A binder for this site on a bacterial cyclophilin-like fold protein had to satisfy a chemically mixed surface. Exposed strands and their neighbouring loops presented aromatic rings, small hydroxyl groups and carboxylates side by side, so the problem was to cover nonpolar surface without stranding polar groups. All structures and effects on binding described here were computed, and none was measured in a laboratory.

Target sequence: MPDTVRLSIDYQTFEIALYDNATTRAMCAALPQTIAMTRWGGEYYGSFSTRIAVDSDRRSDFQPGEVALWPAGNAFCIFFGPTPVSTGETPRMASPGVAIGKIAGDIEALHEMDDDIVATLSK

Starting binder sequence: LANETLEEKAERYRSIVGWRSDRIMALIEYQDLDDPKIRKAIARDLRNLAKKTVKFEAALAEVEREENQ

Predicted structure:
Amino acid sequence: MPDTVRLSIDYQTFEIALYDNATTRAMCAALPQTIAMTRWGGEYYGSFSTRIAVDSDRRSDFQPGEVALWPAGNAFCIFFGPTPVSTGETPRMASPGVAIGKIAGDIEALHEMDDDIVATLSK
Amino acid sequence: LANETLEEKAERYRSIVGWRSDRIMALIEYQDLDDPKIRKAIARDLRNLAKKTVKFEAALAEVEREENQ
Repeated sequence: MPDTVRLSIDYQTFEIALYDNATTRAMCAALPQTIAMTRWGGEYYGSFSTRIAVDSDRRSDFQPGEVALWPAGNAFCIFFGPTPVSTGETPRMASPGVAIGKIAGDIEALHEMDDDIVATLSK
Repeated sequence: LANETLEEKAERYRSIVGWRSDRIMALIEYQDLDDPKIRKAIARDLRNLAKKTVKFEAALAEVEREENQ
């Protein structure tokens, strides 16, 4: 399993530093993937094209720049700000999910993107 | 994106309508509906779902027009 994966949206490229769990290993085995996504406050989410194994370690609270699996939708999630269910200034997932990793570097471009985007994940 | 066909665009909007519906159902099922913040979030999400449904219908109409040519 690689230490990082590439996330491309339009002409922006991000590097994701991966955590090591059953979900990240399953996601990496399914790359490359192109994922249509829709914005939900400070989150983009959209379903993987293949079912991704759900690690047992789940949480609802995330940091800006973290990416995750939302099991209910088999969805890839990108967090960059508070969501409609946040209790403060940090992202909160609609229901518990699995942390995948964190974007290295600047995420400000995510705030300016369209409501609906297409992302590509690759090794 | 740049090479997306009309049919691929319609399928993308179909997916978005489905995911937004799933998100609303998750809020109803998992979050505390006695919290007015949650009810407000659901109301906002329902309005956004309606907007995506209009985009889906428009995309379907483009597919139908192309098929009839």

The 69-residue minibinder met the site mainly through two helices. Each variant was made from the incumbent, the best design up to that point, and compared with it.

## N3V

Binder N3, in the N-terminal loop, had no lasting contact with the target. Predicted affinity after N3V was reduced. Valine made no lasting contact either, but binder L1 lost its hold on target V118, suggesting that the replacement disturbed the loop.

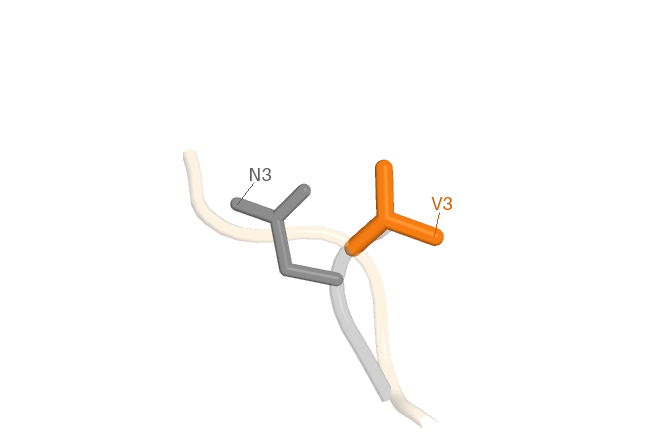
N3V, with no target residue near enough to draw; close-ups show old side chains in gray, new ones in orange and target residues in blue. The close-ups each come from a single predicted structure, whose polar contacts are dashed; some don't hold up in repeat predictions, and the text doesn't count them.

## R23A and D45R

Binder R23, in helix 1, lay against target W40, Y45, W70 and A94 and formed a salt bridge with E43. Binder D45, in helix 2, hydrogen-bonded to target W40. According to the structural model, R23A with D45R greatly decreased binding. No reliable arrangement of the complex emerged. Alanine probably left the aromatic patch uncovered, and arginine could not accept aspartate's hydrogen bond, but their effects could not be separated.

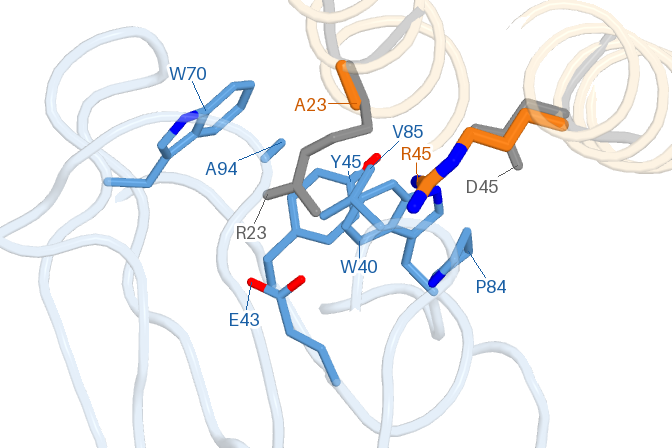
R23A and D45R laid onto the earlier design's pose, with target W40, E43, Y45, W70 and A94.

## R23M and Y30H

This variant paired R23M, at the same aromatic patch, with Y30H, where the binder's helix 1 tyrosine rested on target S95 and P96. It brought no appreciable change in predicted affinity. Methionine kept the nonpolar contacts without the salt bridge, while histidine touched only S95. Arginine's long carbon chain may therefore have mattered more than its charge.

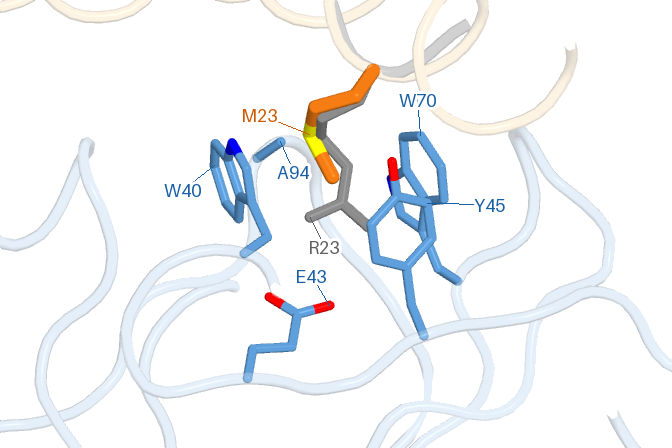
R23M beside target W40, E43, Y45, W70 and A94.

## Q31A and K52R

Binder Q31, in the loop after helix 1, touched target V85 and hydrogen-bonded to the backbone of A94. Binder K52, in helix 2, formed salt bridges with target D115 and D116. The complex bearing Q31A and K52R was predicted to be much looser than the incumbent's. The binder could not be placed with confidence. Since arginine preserved the charge, shortening glutamine was a plausible cause, though neither replacement was tested alone.

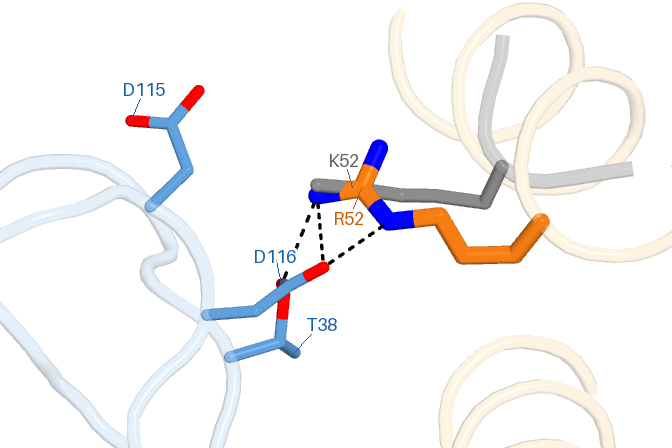
K52R near target T38, D115 and D116.

## K52L

K52L exchanged the binder's lysine, paired with target D115 and D116, for a hydrocarbon side chain. The variant was expected to bind with about unchanged strength. Leucine made no persistent contact, and helix 1 adjusted: binder R20 took up a salt bridge with target D116 and binder W19 reached target M37 and T38, while binder R12 and I16 lost contacts. These exchanges may have balanced out.

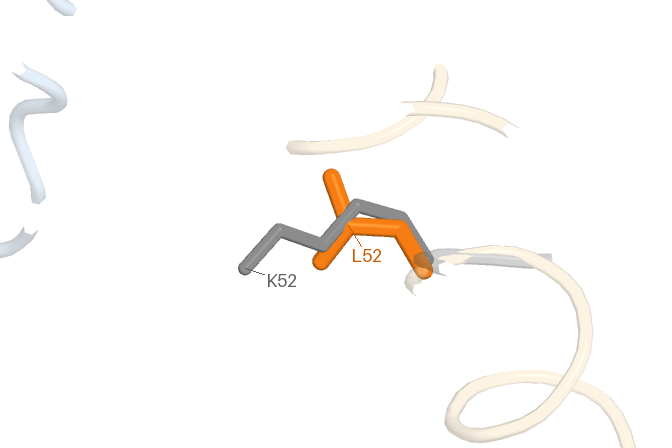
K52L, with the old binder laid onto the new pose and no target residue near enough to draw.

## R23I

R23I alone replaced the binder's arginine amid target W40, E43, Y45, W70 and A94. Predicted affinity fell sharply. Isoleucine met the aromatic rings but lost A94 and the salt bridge, and binder R20 no longer lay against target T38. Methionine had also forgone the salt bridge, so isoleucine's shorter, β-branched shape was the likelier fault.

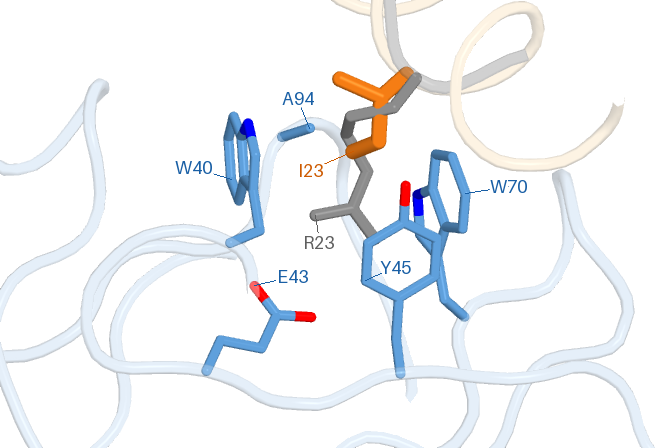
R23I beside target W40, E43, Y45, W70 and A94.

## R12W

Binder R12, in helix 1, rested against target A36. In the model, R12W decreased binding. Tryptophan retained A36 and added target D116, so the contacts did not explain the loss, although an indole may be a poorer neighbour than arginine for a carboxylate.

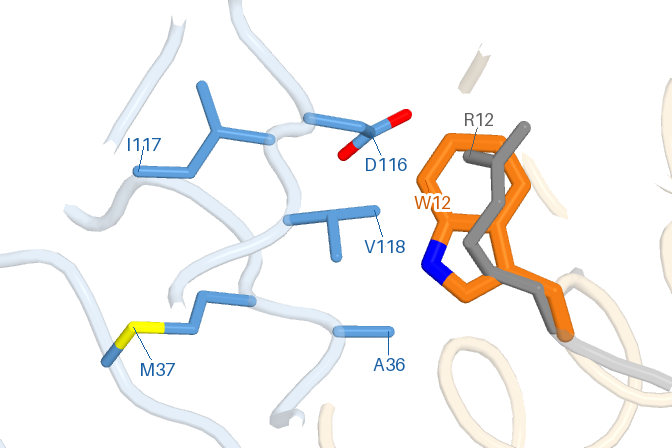
R12W near target A36, M37, D116 and V118.

## K52Y

K52Y put a phenol in place of the binder's lysine beside target D115 and D116. The variant showed a gain in predicted affinity and became the incumbent. Tyrosine lay against D116 and hydrogen-bonded to it, while binder W19 gained target M37 and binder I16 lost D116. A rigid ring bearing a donor probably suited this carboxylate better than flexible lysine or leucine, which has no side-chain donor.

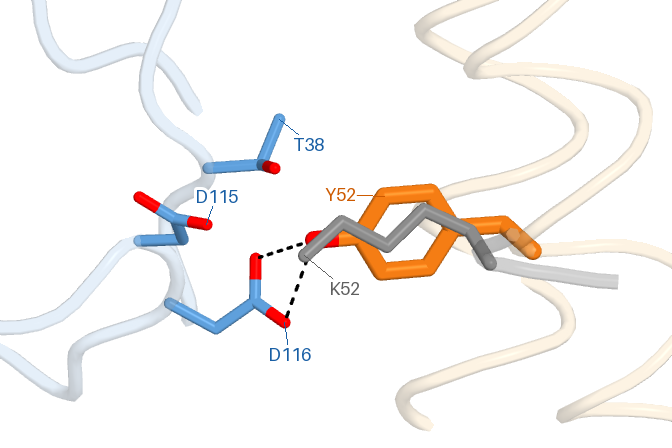
K52Y near target T38, D115 and D116.

## K37I

Binder K37, in helix 2, hydrogen-bonded to the backbone of target V85 and S86. The modelled complex bearing K37I was about as tight as the incumbent's, which kept its place. Isoleucine leaned on V85 as binder Q31 left it, and binder R44 reached target P84. Nonpolar contact apparently offset the lost hydrogen bonds.

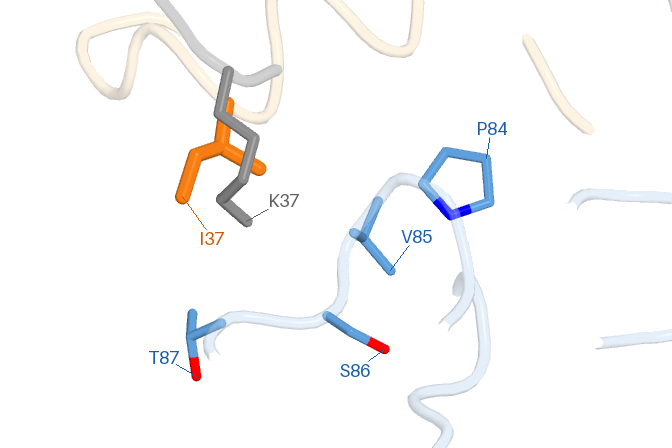
K37I beside target P84, V85, S86 and T87.

## Y13W

Binder Y13, in helix 1, only grazed target D116. Bearing Y13W, the binder was predicted to bind far less strongly. Tryptophan was equally peripheral, and binder R20 lost its close fit against target T38. The contacts offered little explanation for so large a loss.

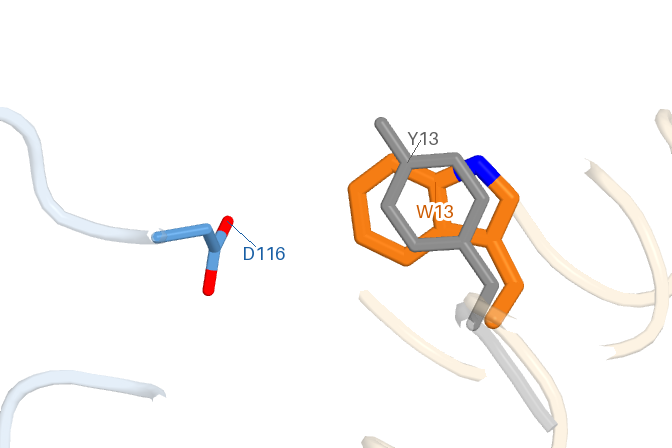
Y13W near target D116.

## Y30Q and D45Y

Binder Y30 covered target S95 and P96, while binder D45 touched and hydrogen-bonded to target W40. Predicted affinity after Y30Q with D45Y was greatly reduced. The model found no trustworthy placement for the binder. Removing a ring beside proline or crowding W40 could each have been responsible.

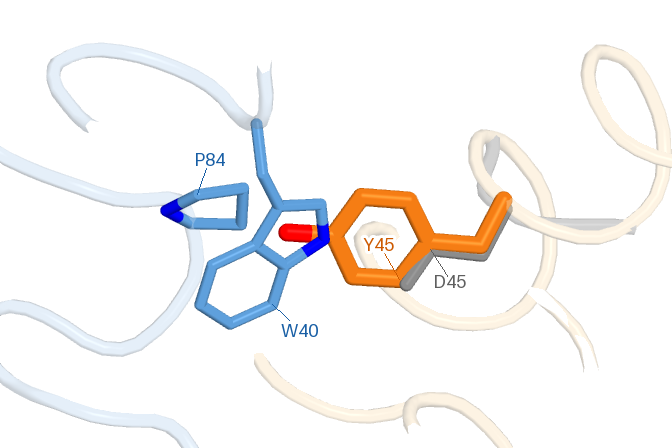
D45Y laid onto the earlier design's pose, with target W40 and P84.

## Y13W and R23M

Y13W, at the fringe near target D116, was combined with R23M, where the binder's arginine met the aromatic patch and target E43. According to the model, binding was essentially unaffected, and the incumbent stayed. Tryptophan 13 had no stable contact, and methionine kept target W40, Y45, W70 and A94. Binder W19 traded hydrogen bonds with target Y45 and S47 for one with T38. Given the result for Y13W alone, methionine appeared to compensate in this background.

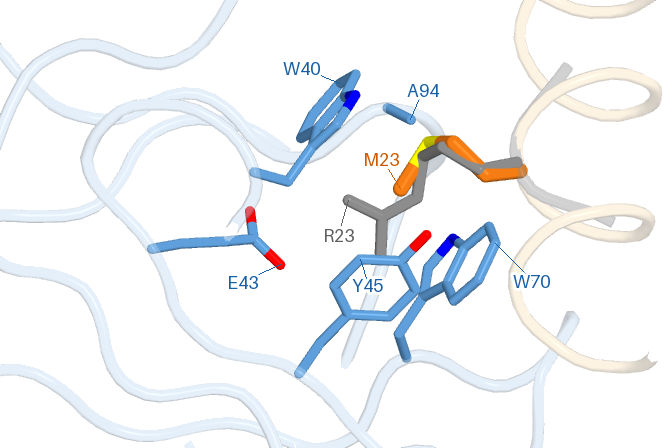
R23M among target W40, E43, Y45, W70 and A94.

## I16Y

Binder I16, in helix 1, sat against target T38. Variant I16Y showed a large loss in predicted affinity. Tyrosine met target D116 instead, and binder R20 lost both its hydrogen bond and its packing with T38, although binder Y52 gained a hydrogen bond there. The rigid ring probably disrupted the fit around this threonine.

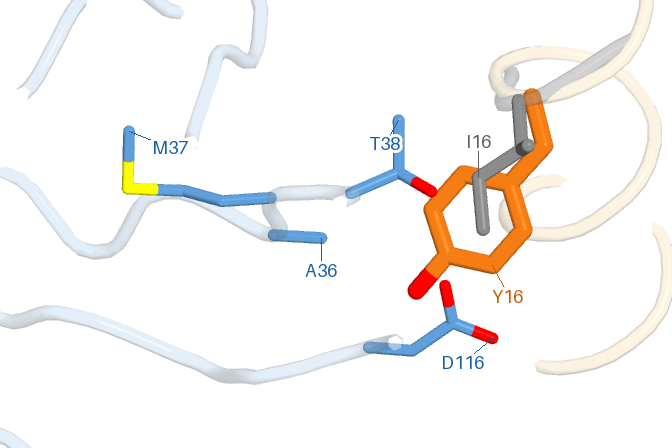
I16Y near target A36, M37, T38 and D116.

## R23I and Q31W

R23I, at the target's aromatic patch, was paired with Q31W, where the binder's glutamine had met target V85 and the A94 backbone. The complex was predicted to be looser than the incumbent's. Isoleucine again missed A94 and E43, and binder R20 again lost packing with target T38. Tryptophan kept the bond to the A94 backbone but turned toward target S60 and R92. The pattern resembled R23I alone, leaving tryptophan's contribution uncertain.

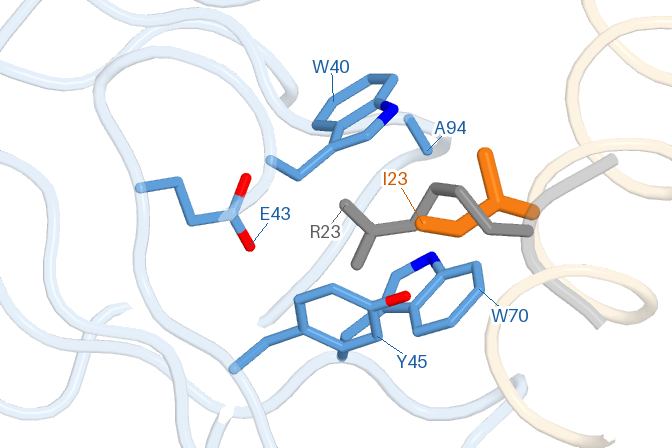
R23I among target W40, E43, Y45, W70 and A94.

## A26I and R44L

Binder A26, in helix 1, touched target W70, and binder R44, in helix 2, brushed target G41 and P84. Bearing A26I and R44L, the binder was expected to bind much less strongly. No dependable binding geometry resulted. Isoleucine may have been too bulky beside W70, but a cost from R44L could not be excluded.

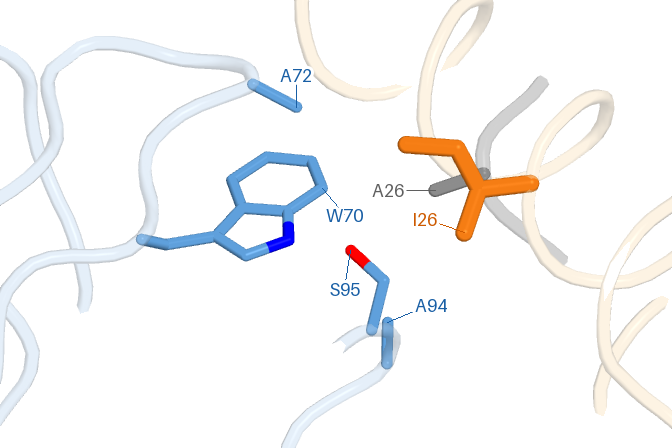
A26I near target W70, A72, A94 and S95.

## W19S and R23M

Binder W19, in helix 1, spread over target A36, M37, Y45, G46 and S47, hydrogen-bonding to S47 and, through a backbone bond, to Y45. Binder R23 still met the aromatic patch and target E43. Predicted affinity after W19S with R23M improved, and this variant became the incumbent.

Serine kept only the contact and backbone bond with Y45, while methionine covered target W40, Y45, W70 and A94. Binder I16 regained target D116 and binder D22 reached target G73, though binder L27, K37 and D45 each gave up a contact. Removing the indole may have let helix 1 settle better, but W19S was never tested alone, so the gain belonged to the pair.

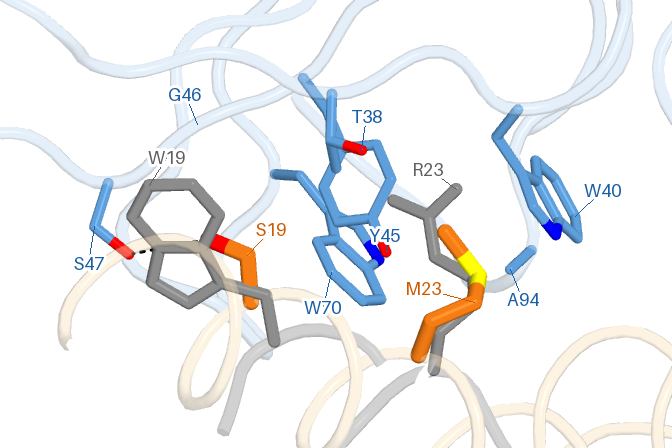
W19S and R23M with target T38, W40, Y45, S47, W70 and A94.

## Y52H

Binder Y52 lay against target D116 and hydrogen-bonded to it. In the model, Y52H left binding about the same and was not retained. Histidine preserved both interactions, consistent with a preference for a ring bearing a donor. Binder S15 also gained a hydrogen bond to target S47.

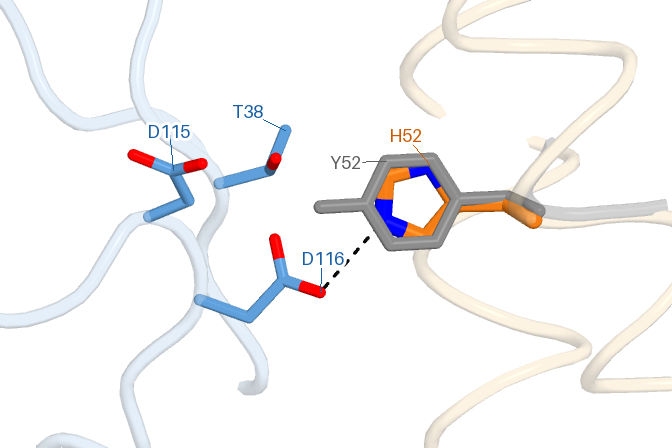
Y52H near target T38, D115 and D116.

## I16M

Binder I16 now touched target T38 and D116. Variant I16M gave no appreciable change in predicted affinity, and the incumbent stood. Methionine kept both contacts and added target A36 and M37. Its flexibility probably allowed a fit denied to tyrosine, but the wider contact brought no evident benefit.

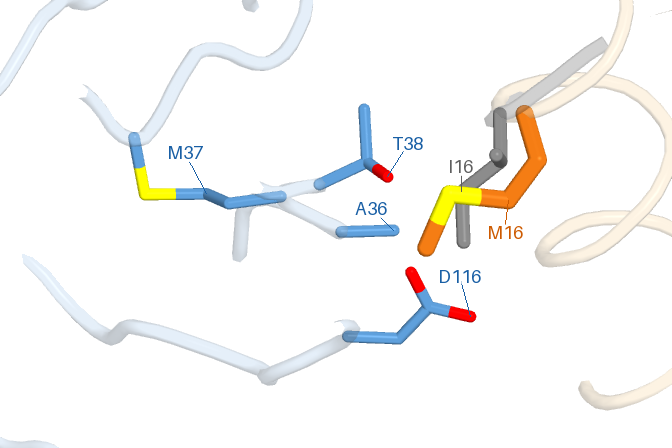
I16M near target A36, M37, T38 and D116.

## The resulting design

The best design carried W19S, R23M and K52Y. Its interface was modelled with confidence, and its predicted binding was far better than that of the starting binder.

Final binder sequence: LANETLEEKAERYRSIVGSRSDMIMALIEYQDLDDPKIRKAIARDLRNLAKYTVKFEAALAEVEREENQ

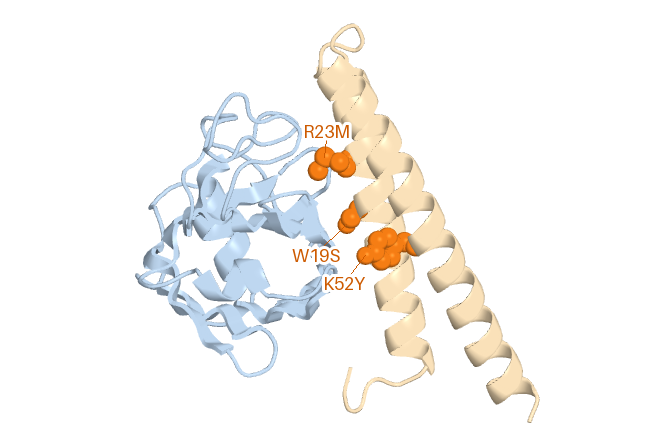
The final complex, with the target in pale blue, the binder in pale orange and the side chains that differ from the start as orange spheres.

The predictions favored a long, unbranched side chain at binder position 23, spanning target W40, Y45, W70 and A94, with charge optional. At position 52 they favored a ring able to hydrogen-bond to target D116. Around target T38 they favored isoleucine or methionine at binder position 16 and an undisturbed binder R20. A small serine served at position 19 when paired with M23, while position 37 accepted lysine or isoleucine.

Binder A26 against target W70, Y30 against P96, Q31 at the A94 backbone and D45 at W40 completed the interface and seemed prudent to keep, though they were changed only in pairs. The predictions disfavored isoleucine at binder position 23, valine at 3, and larger aromatic residues introduced alone at 12, 13 or 16. On this surface, fit appeared to matter more than the extent of contact.